Student: The target is an acyl-CoA transferase from Pseudomonadota, or possibly one domain of it: MTTPRETILAALHARLSALPATALRGEVLPERVPAEGLLILRDGEPGEPEVTLSPLRYHYQHRAEIEAVVQGADRDAAFDTLTASIGAALSADRTLGGLCDWVKAEAPRPVDLPIDGAASLKAAVIPVVLHYSTSAVDVPT

The starting design is an 87-residue minibinder: SERKLKEKFERKFFIAIREFKYYKESGDPEGFLEQKEELFNFAKNNLSLEDIREWMKEMLEVAKEMLSEEQYKEFAEILEEEEKKLA

Predicted starting complex, target first:
């Protein structure tokens, strides 16, 4: 019933939800950034698989994204702490409980956000690559 | 682009690691040997020796975390021998 893609993304979202920041998935940016910080998981896409035949497997490099937002006078320090906590959470179990082969976060990329008070914000997109394989092809996109 | 080549190298490397694990679990090396060949043909045809050495080093650190210590030692030895053939 639940695809491997959804199972893995749900597990990633759960790991982010264990962090002190508010963790959303697929939602629009709220008007007000929570004081503890904000993470929004963007599902992204599995991309085209590579197929192997012994046994038959479909191998994906699925690119997702984490939008990270902090606010306030100490936002540089808050951002550093938040990104370090994301890195630590992923490093603790790069398989997300055995659901994938590897999760790799890439360096944060700064972004501007279209919300009130943006001048007091620090925001970035953190690409996350999920490596997993399946016995059946994922739905093509 | 260099980014696209690195992504392809990484994908092929992850597949090689997974096929090696399958080989150790099943005793059937066919998938691993095929993917090892695919990886090094890609590297030989598309990458400089400098990039191969650098990216190989990075991905062997990943393999070290994905494989048991015994499996990693065997895997790394096999792949480092293949790298030497490219010189």
């Amino acid at each position: 019933m639940t695809t491997p893609r959804e199972t893995i993304l749900a597990a990633l979202h759960a790991r982010l939800s264990a962090l002190p920041a508010t963790a959303l998935r697929g939602e629009v940016l709220p008007e007000r950034v929570p004081a503890e910080g904000l993470l929004i998981l963007r599902d992204g896409e599995p991309g085209e698989p590579e197929v192997t035949l012994s046994p038959l497997r479909y191998h994906y490099q699925h690119r997702a994204e984490i939008e990270a937002v902090v606010q306030g006078a100490d936002r540089d320090a808050a951002f550093d702490t938040l990104t370090a906590s994301i890195g630590a959470a992923l490093s603790a179990d790069r398989t997300l409980g055995g659901l994938c082969d590897w999760v790799k976060a890439e360096a944060p990329r700064p972004v501007d956000l279209p919300i009130d008070g943006a001048a007091s914000l620090k925001a970035a997109v953190i690409p996350v690559v999920l490596h997993y394989s399946t016995s059946a092809v994922d739905v093509p996109t | 682009s260099e980014r696209k080549l690195k992504e392809k190298f990484e994908r092929k490397f992850f597949i090689a690691i997974r096929e090696f694990k399958y080989y150790k679990e099943s005793g059937d090396p066919e998938g691993f040997l095929e993917q090892k060949e695919e990886l090094f043909n890609f590297a030989k045809n598309n990458l400089s020796l400098e990039d191969i050495r650098e990216w190989m080093k990075e991905m062997l650190e990943v393999a070290k975390e994905m494989l048991s210590e015994e499996q990693y030692k065997e895997f790394a030895e096999i792949l480092e021998e293949e790298e030497k053939k490219l010189a």

How does it sit on the target?

Tutor: Structures and binding outcomes alike are computed rather than measured, with each verdict resting on a predicted interface. The binder lays helix 1 across the target's strands. Its Phe14 rests against target Trp102 and His131, and its Ile15 against target Glu50 and His59, with several salt bridges around them. Helix 2 touches target Thr52, while Val62, Glu65 and Met66 of helix 3 gather around target Trp102.

Student: In helix 1, Glu7 has a backbone hydrogen bond to target Gln61 and a salt bridge with target Arg63, while Lys12 pairs with target Glu50. Is the variant with E7D and K12Q predicted to bind more strongly?

Tutor: No, it appears comparable, so the start remains the parent sequence, the one we build on. Asp7 keeps the backbone bond and Gln12 hydrogen-bonds to target Glu50, which may soften the loss of both salt bridges.

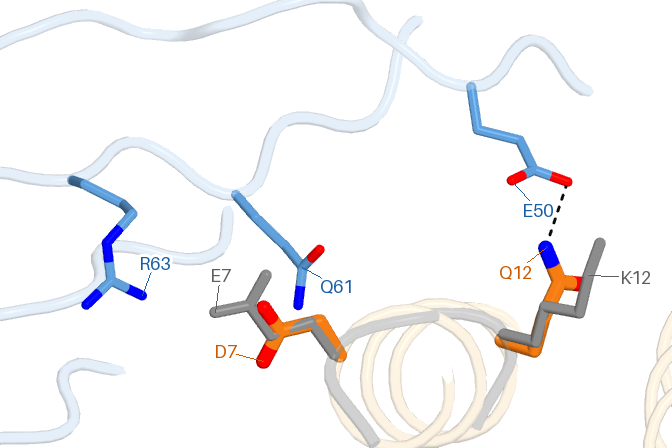
E7D and K12Q near target Glu50, Gln61 and Arg63, with old side chains gray, new ones orange and target residues blue. In every panel, a dashed line is a polar contact in that particular model; the description keeps to bonds found in a majority of the models.

Student: Binder Arg3 forms a salt bridge with target Glu106 but lies near the target's positive Arg63. Does R3Y give better affinity than the parent sequence has?

Tutor: No, predicted affinity is about equal, and the change is dropped. Tyr3 only grazes those residues, while binder Glu30 gains contact with target Ser54. Losing an attraction and a repulsion together may cancel out.

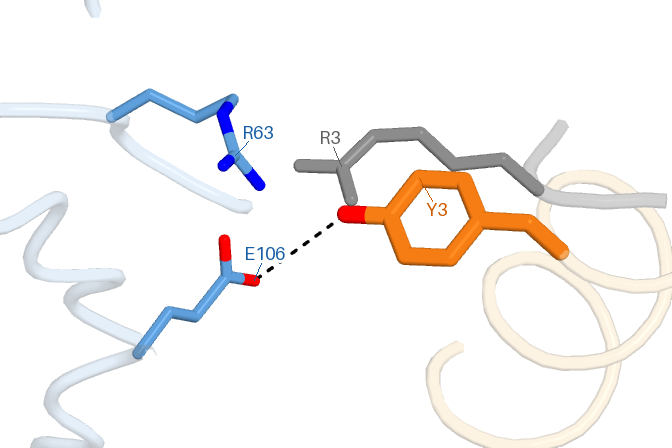
R3Y beside target Arg63 and Glu106.

Student: Is K12Q alone, removing the salt bridge to target Glu50, likely to gain or lose affinity?

Tutor: It is predicted to lose affinity, so Lys12 stays. Here Gln12 hardly reaches target Glu50. The missing hydrogen bond may explain why it fares worse than it does alongside E7D.

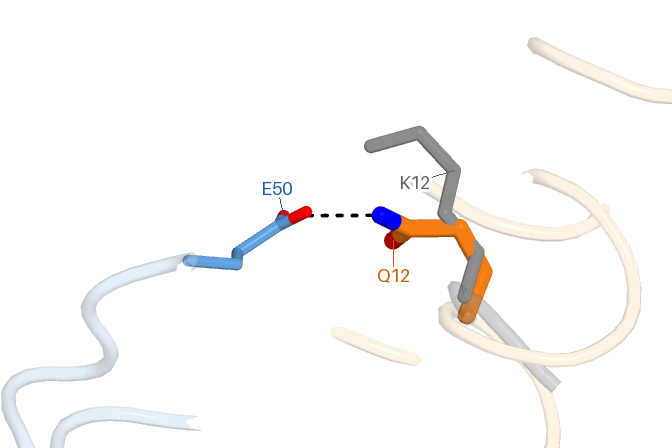
K12Q beside target Glu50.

Student: F14K and I15Q alter the packing on target Trp102, His131, Glu50 and His59, and E30A replaces a helix 2 residue that brushes target Ser54. After all three, how well does the binder bind?

Tutor: Far less well, the prediction says, and none is kept. The variant cannot be placed reliably on the target. Putting polar groups at two hydrophobic packing positions is a plausible cause, though no change is isolated.

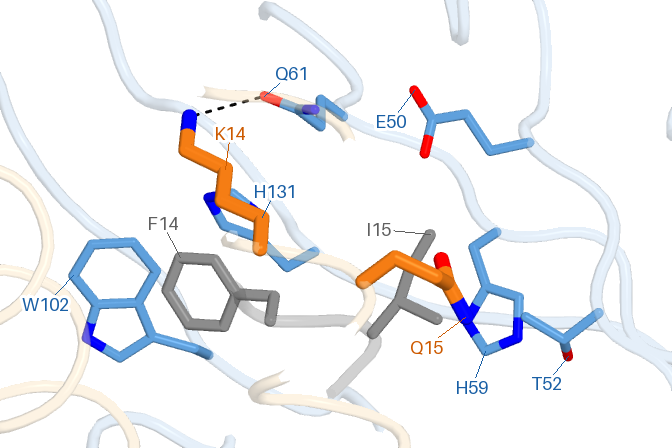
F14K and I15Q near target Glu50, His59, Trp102 and His131.

Student: Tell me whether F14W alone, enlarging the ring against target Trp102 and His131, improves affinity.

Tutor: No, predicted affinity drops sharply, and the parent sequence stands. Again there is no dependable binding arrangement to inspect. Tryptophan may simply be too bulky for this spot.

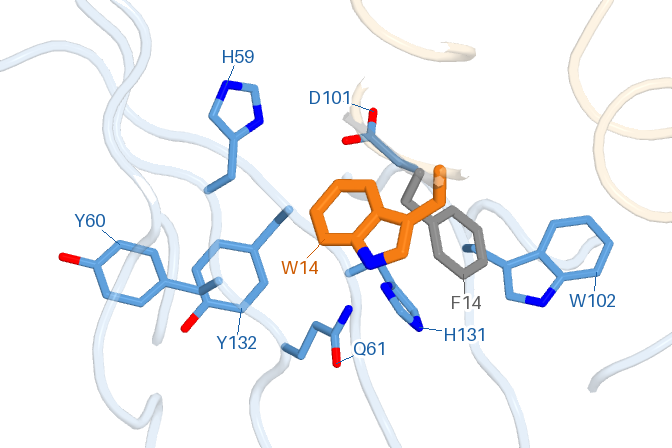
F14W among target His59, Gln61, Trp102 and His131.

Student: F14I puts a smaller side chain there, and Y22D replaces a helix 1 tyrosine resting on the target's loop residue Pro55. Is this variant predicted to bind more strongly?

Tutor: Yes, it appears stronger in the prediction and becomes the parent sequence. Ile14 still lies against target Trp102 and His131, and Asp22 forms a salt bridge with target Arg57, although binder Arg18 loses its hydrogen bond to target Ser133. The gain could come from the new charge pair, a better hydrophobic fit or both.

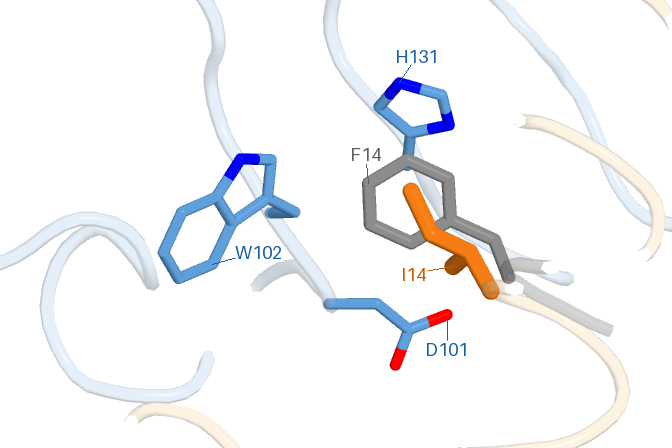
F14I beside target Asp101, Trp102 and His131.

Student: Binder Arg11 touches target Glu50 and hydrogen-bonds to target Gln61 and the Glu48 backbone. Binder Arg18 pairs with target Asp101, and Ile14 has the packing just described. Do R11K, I14S and R18Y together give better affinity?

Tutor: No, predicted affinity is much poorer, so all are discarded. With no trustworthy placement, I can only infer that shrinking the hydrophobic side chain and removing both arginines takes away too much support.

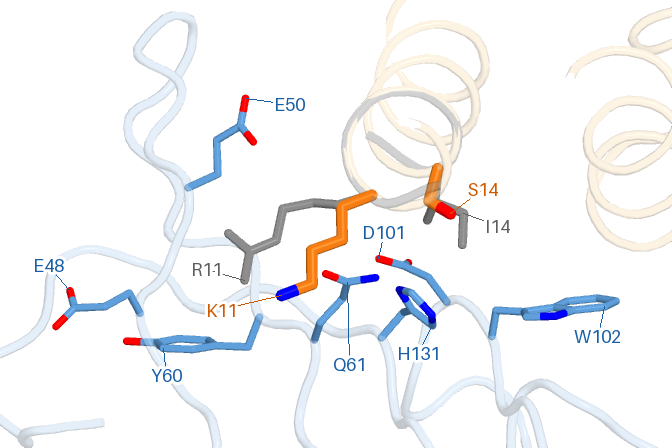
R11K and I14S, laid onto the earlier design's pose, near target Glu50, Gln61, Trp102 and His131.

Student: Suppose Ile14 stays and the same two arginines undergo R11T and R18D. Is a gain or a loss likely?

Tutor: A large loss is predicted, and both arginines stay. Thr11 touches target Glu50 and Gln61 without the old hydrogen bonds. Asp18 hydrogen-bonds to target Ser133 but brings negative charge close to target Asp101, and binder Asp22 loses its salt bridge. Repulsion and lost bonds probably both contribute.

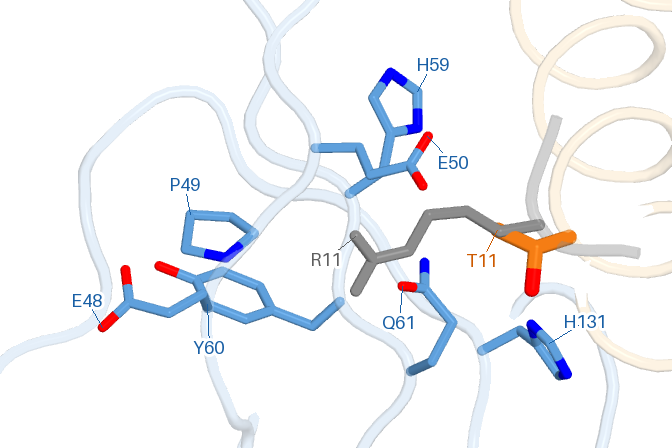
R11T near target Glu48, Glu50 and Gln61.

Student: In the parent sequence, Glu19 of helix 1 hydrogen-bonds to target Thr52 and pairs with target Arg57. How well does the binder bind after E19M?

Tutor: It is expected to bind far better, making this the new parent sequence. Met19 packs against target Thr52. Binder Arg18 now rests on target Arg57 and His59, and binder Asp22 on target Pro55, though binder positions 7 and 11 each lose a contact. A flexible nonpolar side chain may let this stretch of helix settle more snugly, while Asp22 still supplies a partner for the target's arginine.

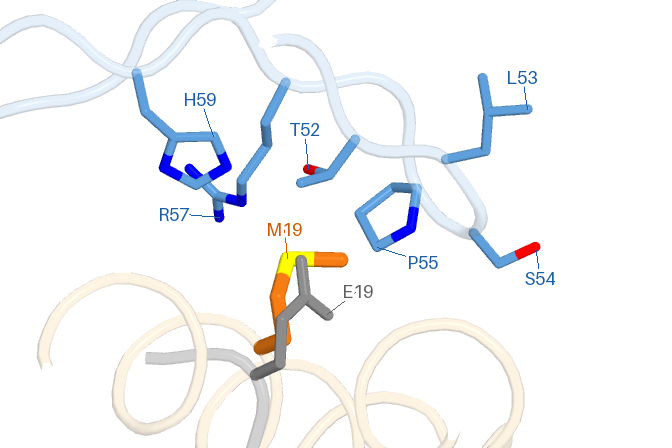
E19M near target Thr52, Pro55, Arg57 and His59.

Student: Binder Glu7 now lies near target Glu106. In helix 2, Glu30 touches target Ser54 and Glu38 lies near target Glu50. Do E7D, E30S and E38K improve affinity?

Tutor: No, modelled affinity is steady, and they are not kept. Asp7 skims target Gln61, Ser30 hydrogen-bonds to target Ser54, and Lys38 finds no lasting partner. Relief from like charges may be offset by binder Arg11 and Lys12 losing their salt bridges to target Glu50.

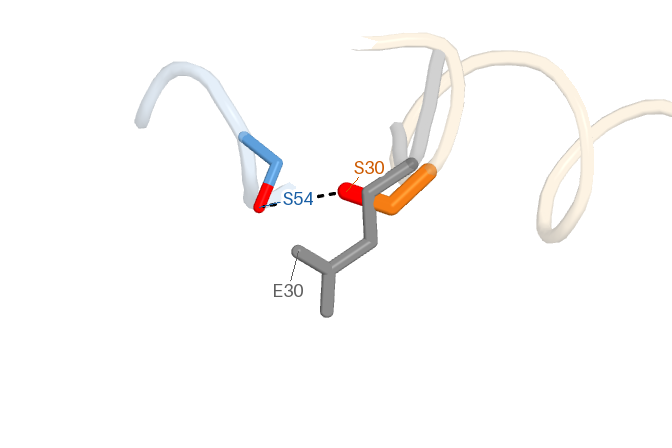
E30S beside target Ser54.

Student: Binder Arg11 currently bonds to the target backbone at Glu48 and His59, pairs with target Glu50 and touches target Gln61. Is R11H, combined with that same E38K, predicted to bind more strongly?

Tutor: No, it appears comparable, leaving the parent sequence unchanged. His11 keeps the bond to target His59 and lies against target Tyr60 and Gln61, while Lys38 bonds to the backbone of target Val51. These contacts may roughly replace what arginine provides.

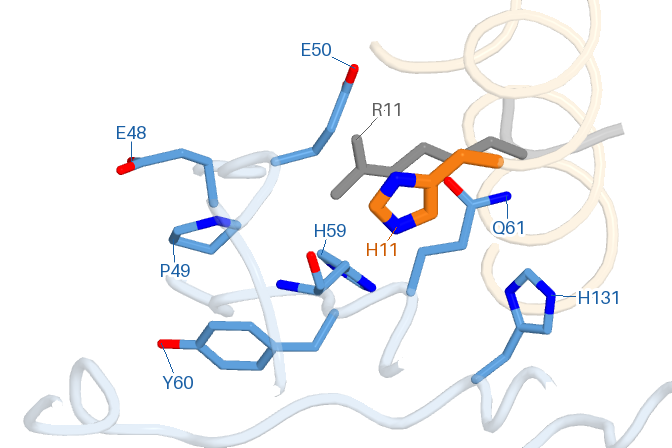
R11H among target Glu50, His59, Tyr60 and Gln61.

Student: Binder Asp22 touches target Pro55 and pairs with target Arg57. Does D22L give better affinity?

Tutor: No, computed affinity is far poorer, so Asp22 stays. Leu22 makes no stable contact, the binder shifts, and its Arg18 comes away from target Arg57. The salt bridge may help hold this end of the helix in position.

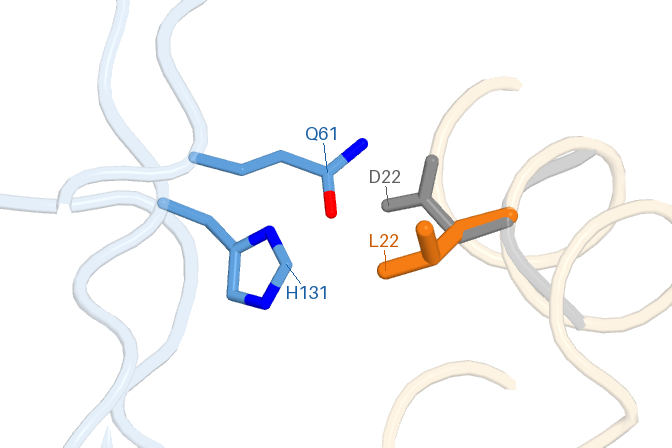
D22L, with the old binder laid onto the new pose and target Gln61 and His131 drawn.

Student: Would D22W, replacing the same aspartate with a large ring, gain or lose affinity?

Tutor: It is predicted to lose affinity and is set aside. Trp22 retains contact with target Pro55, but binder Arg18 loses its packing on target Arg57 and His59. Touching the proline apparently cannot make up for the missing charge pair.

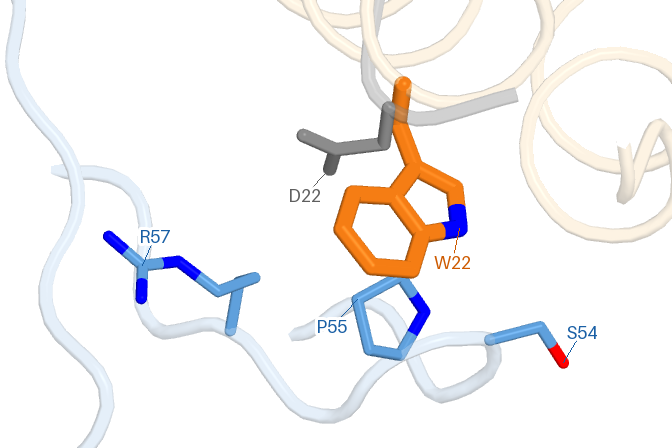
D22W near target Ser54, Pro55 and Arg57.

Student: Binder Ile14 sits on target Trp102 and His131, Ile15 on target Glu50 and His59, and Met66 on target Asp101. How is binding after I14P, I15H and M66H?

Tutor: It is predicted to be much weaker, and nothing carries forward. Pro14 contacts target Glu50 and Gln61 instead, His15 scarcely meets target Glu50, and His66 bonds to the backbone of target Asp101. Binder Phe13 now touches target Trp102. Proline may distort helix 1, but its share in this rearrangement cannot be separated.

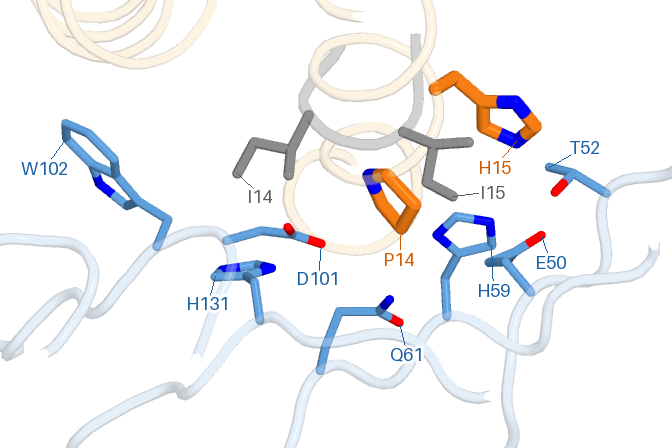
I14P and I15H near target Glu50, His59, Gln61 and Trp102.

Student: Binder Glu7 still lies near target Glu106, Arg11 bonds to the target's backbone and Glu50, and Glu30 touches target Ser54. Tell me whether E7D, R11H and E30A improve affinity.

Tutor: Yes, predicted affinity improves, and all three enter the parent sequence. Asp7 gains a backbone hydrogen bond to target Gln61 and a salt bridge with target Arg63, though it remains near target Glu106. His11 rests on target Glu50, Tyr60 and Gln61 and bonds to the target's His59 backbone. Ala30 just brushes target Ser54. Since E7D and R11H each appear in variants showing no gain, the benefit may depend on the combination.

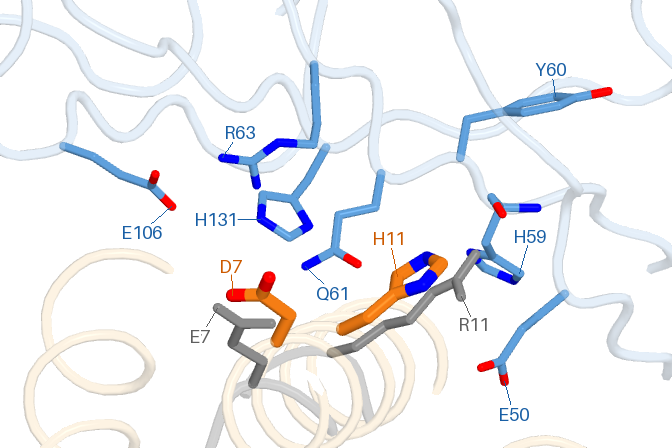
R11H and E7D near target Glu50, Tyr60, Gln61 and Arg63.

Student: Binder Arg3, Glu10 and Asp22 form salt bridges with target Glu106, Lys104 and Arg57, respectively. Is the variant with R3M, E10Y and D22K predicted to bind more strongly?

Tutor: No, it appears far weaker in the model and is dropped. Met3 loses touch with the target, Tyr10 hydrogen-bonds to target Trp102 and rests on target Lys104 and His131, and Lys22 touches target Pro55. Binder Met19 also leaves target Thr52. New bonds from helix 2 to the target's loop seemingly cannot repay the lost charge pairs and packing.

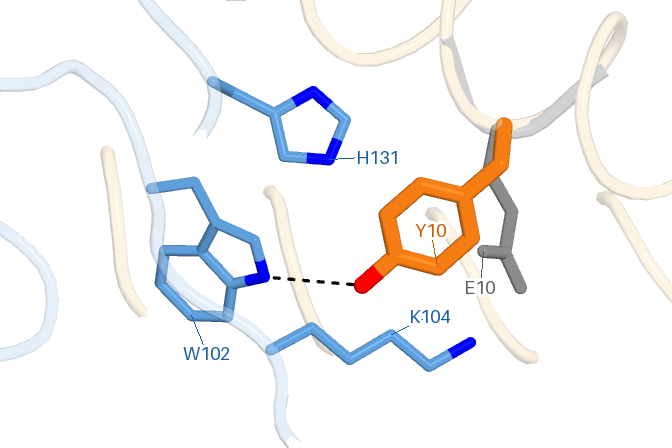
E10Y beside target Trp102, Lys104 and His131.

Student: Gly31 in helix 2 makes only glancing contact with target Leu53 and Ser54. Does G31Y give better affinity?

Tutor: No, predicted affinity is much poorer, so glycine stays. Tyr31 packs against both loop residues, so the contacts do not explain the loss. There may be too little room to fit a ring without strain.

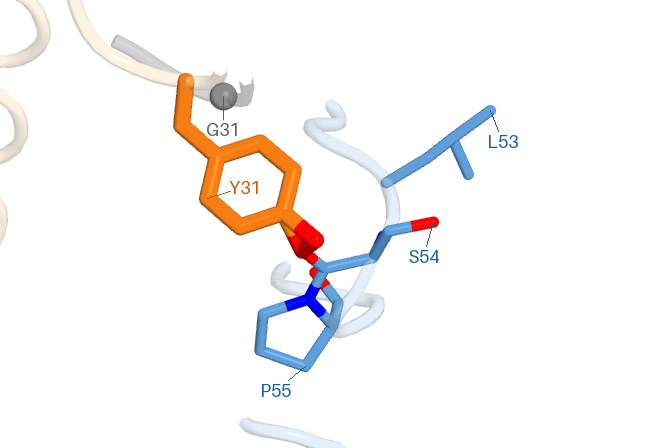
G31Y beside target Leu53, Ser54 and Pro55.

Student: Binder Asp7 engages target Gln61 and Arg63, Ile14 meets target Trp102 and His131, and Glu58 in helix 3 has no regular partner. Are D7L, I14R and E58V likely to gain or lose affinity?

Tutor: A heavy loss is expected, and the parent sequence stands. Neither Leu7 nor Val58 holds a contact. Arg14 hydrogen-bonds to target His131 but leaves target Trp102, and binder Arg3 and His11 lose interactions too. Charge at a hydrophobic position and removal of the aspartate are both plausible causes.

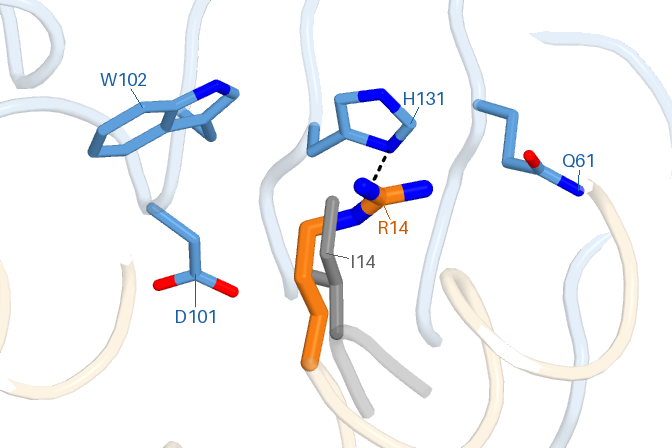
I14R near target Asp101, Trp102 and His131.

Student: D7N removes the charge facing target Arg63, while H11A and I15A trim side chains covering target Glu50, His59, Tyr60 and Gln61. Does affinity improve?

Tutor: No, predicted affinity drops, and these changes are not kept. Asn7 has no persistent contact, Ala11 touches only target Gln61, and Ala15 only target His59. Extra packing by binder Met19 and Gln35 apparently falls short of compensating.

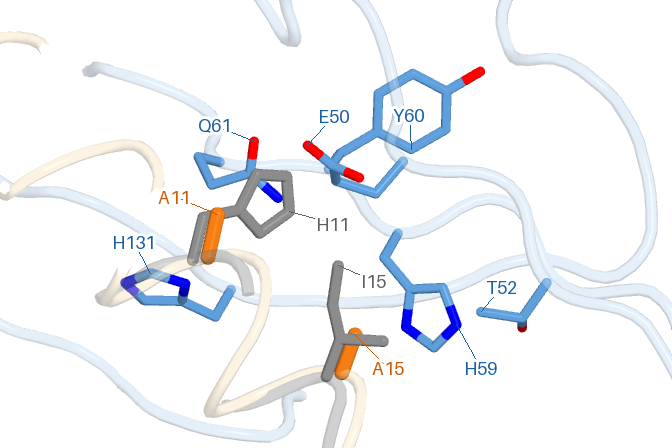
H11A and I15A near target Glu50, His59, Tyr60 and Gln61.

Student: Which design ranks highest overall?

Tutor: The one carrying E7D, R11H, F14I, E19M, Y22D and E30A. It has a confidently modelled interface and is predicted to bind far better than the start: SERKLKDKFEHKFIIAIRMFKDYKESGDPAGFLEQKEELFNFAKNNLSLEDIREWMKEMLEVAKEMLSEEQYKEFAEILEEEEKKLA

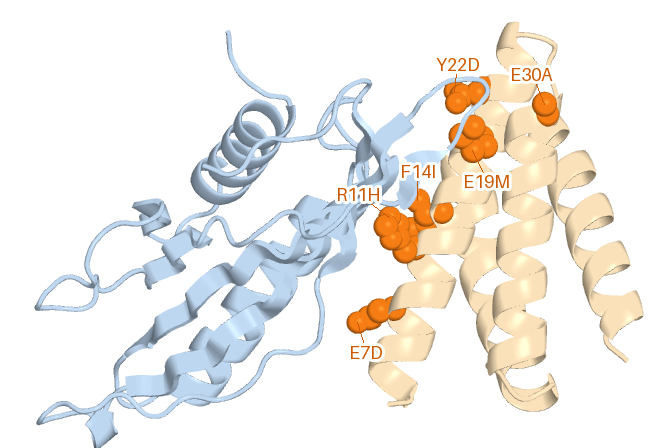
The whole final complex, with the target pale blue, the binder pale orange and side chains that differ from the start as orange spheres.

Student: What does this target want from a binder?

Tutor: The predictions favor a helix with moderately sized hydrophobic side chains against the target's strands: Ile14 on target Trp102 and His131, Ile15 on target Glu50 and His59, and Met19 on target Thr52. Methionine has the clearest support, since it gives a large predicted gain on its own. Binder position 11 suits histidine or arginine, which both pack and bond to the target's backbone, while Val62, Glu65 and Met66 of helix 3 cover target Trp102.

Around that center, the predictions favor complementary charges. Binder Arg3 pairs with target Glu106, Asp7 with target Arg63, Glu10 with target Lys104, Lys12 with target Glu50, Arg18 with target Asp101, and Asp22 with target Arg57. These are not equally important: Arg3 appears replaceable, whereas every variant that replaces Asp22 fares worse.

They disfavor tryptophan at binder position 14 and tyrosine in place of binder Gly31. Polar residues or proline at 14, polar or small residues at 15, and charge reversals at 18 or 22 also look best avoided, though that evidence comes only from variants with several changes.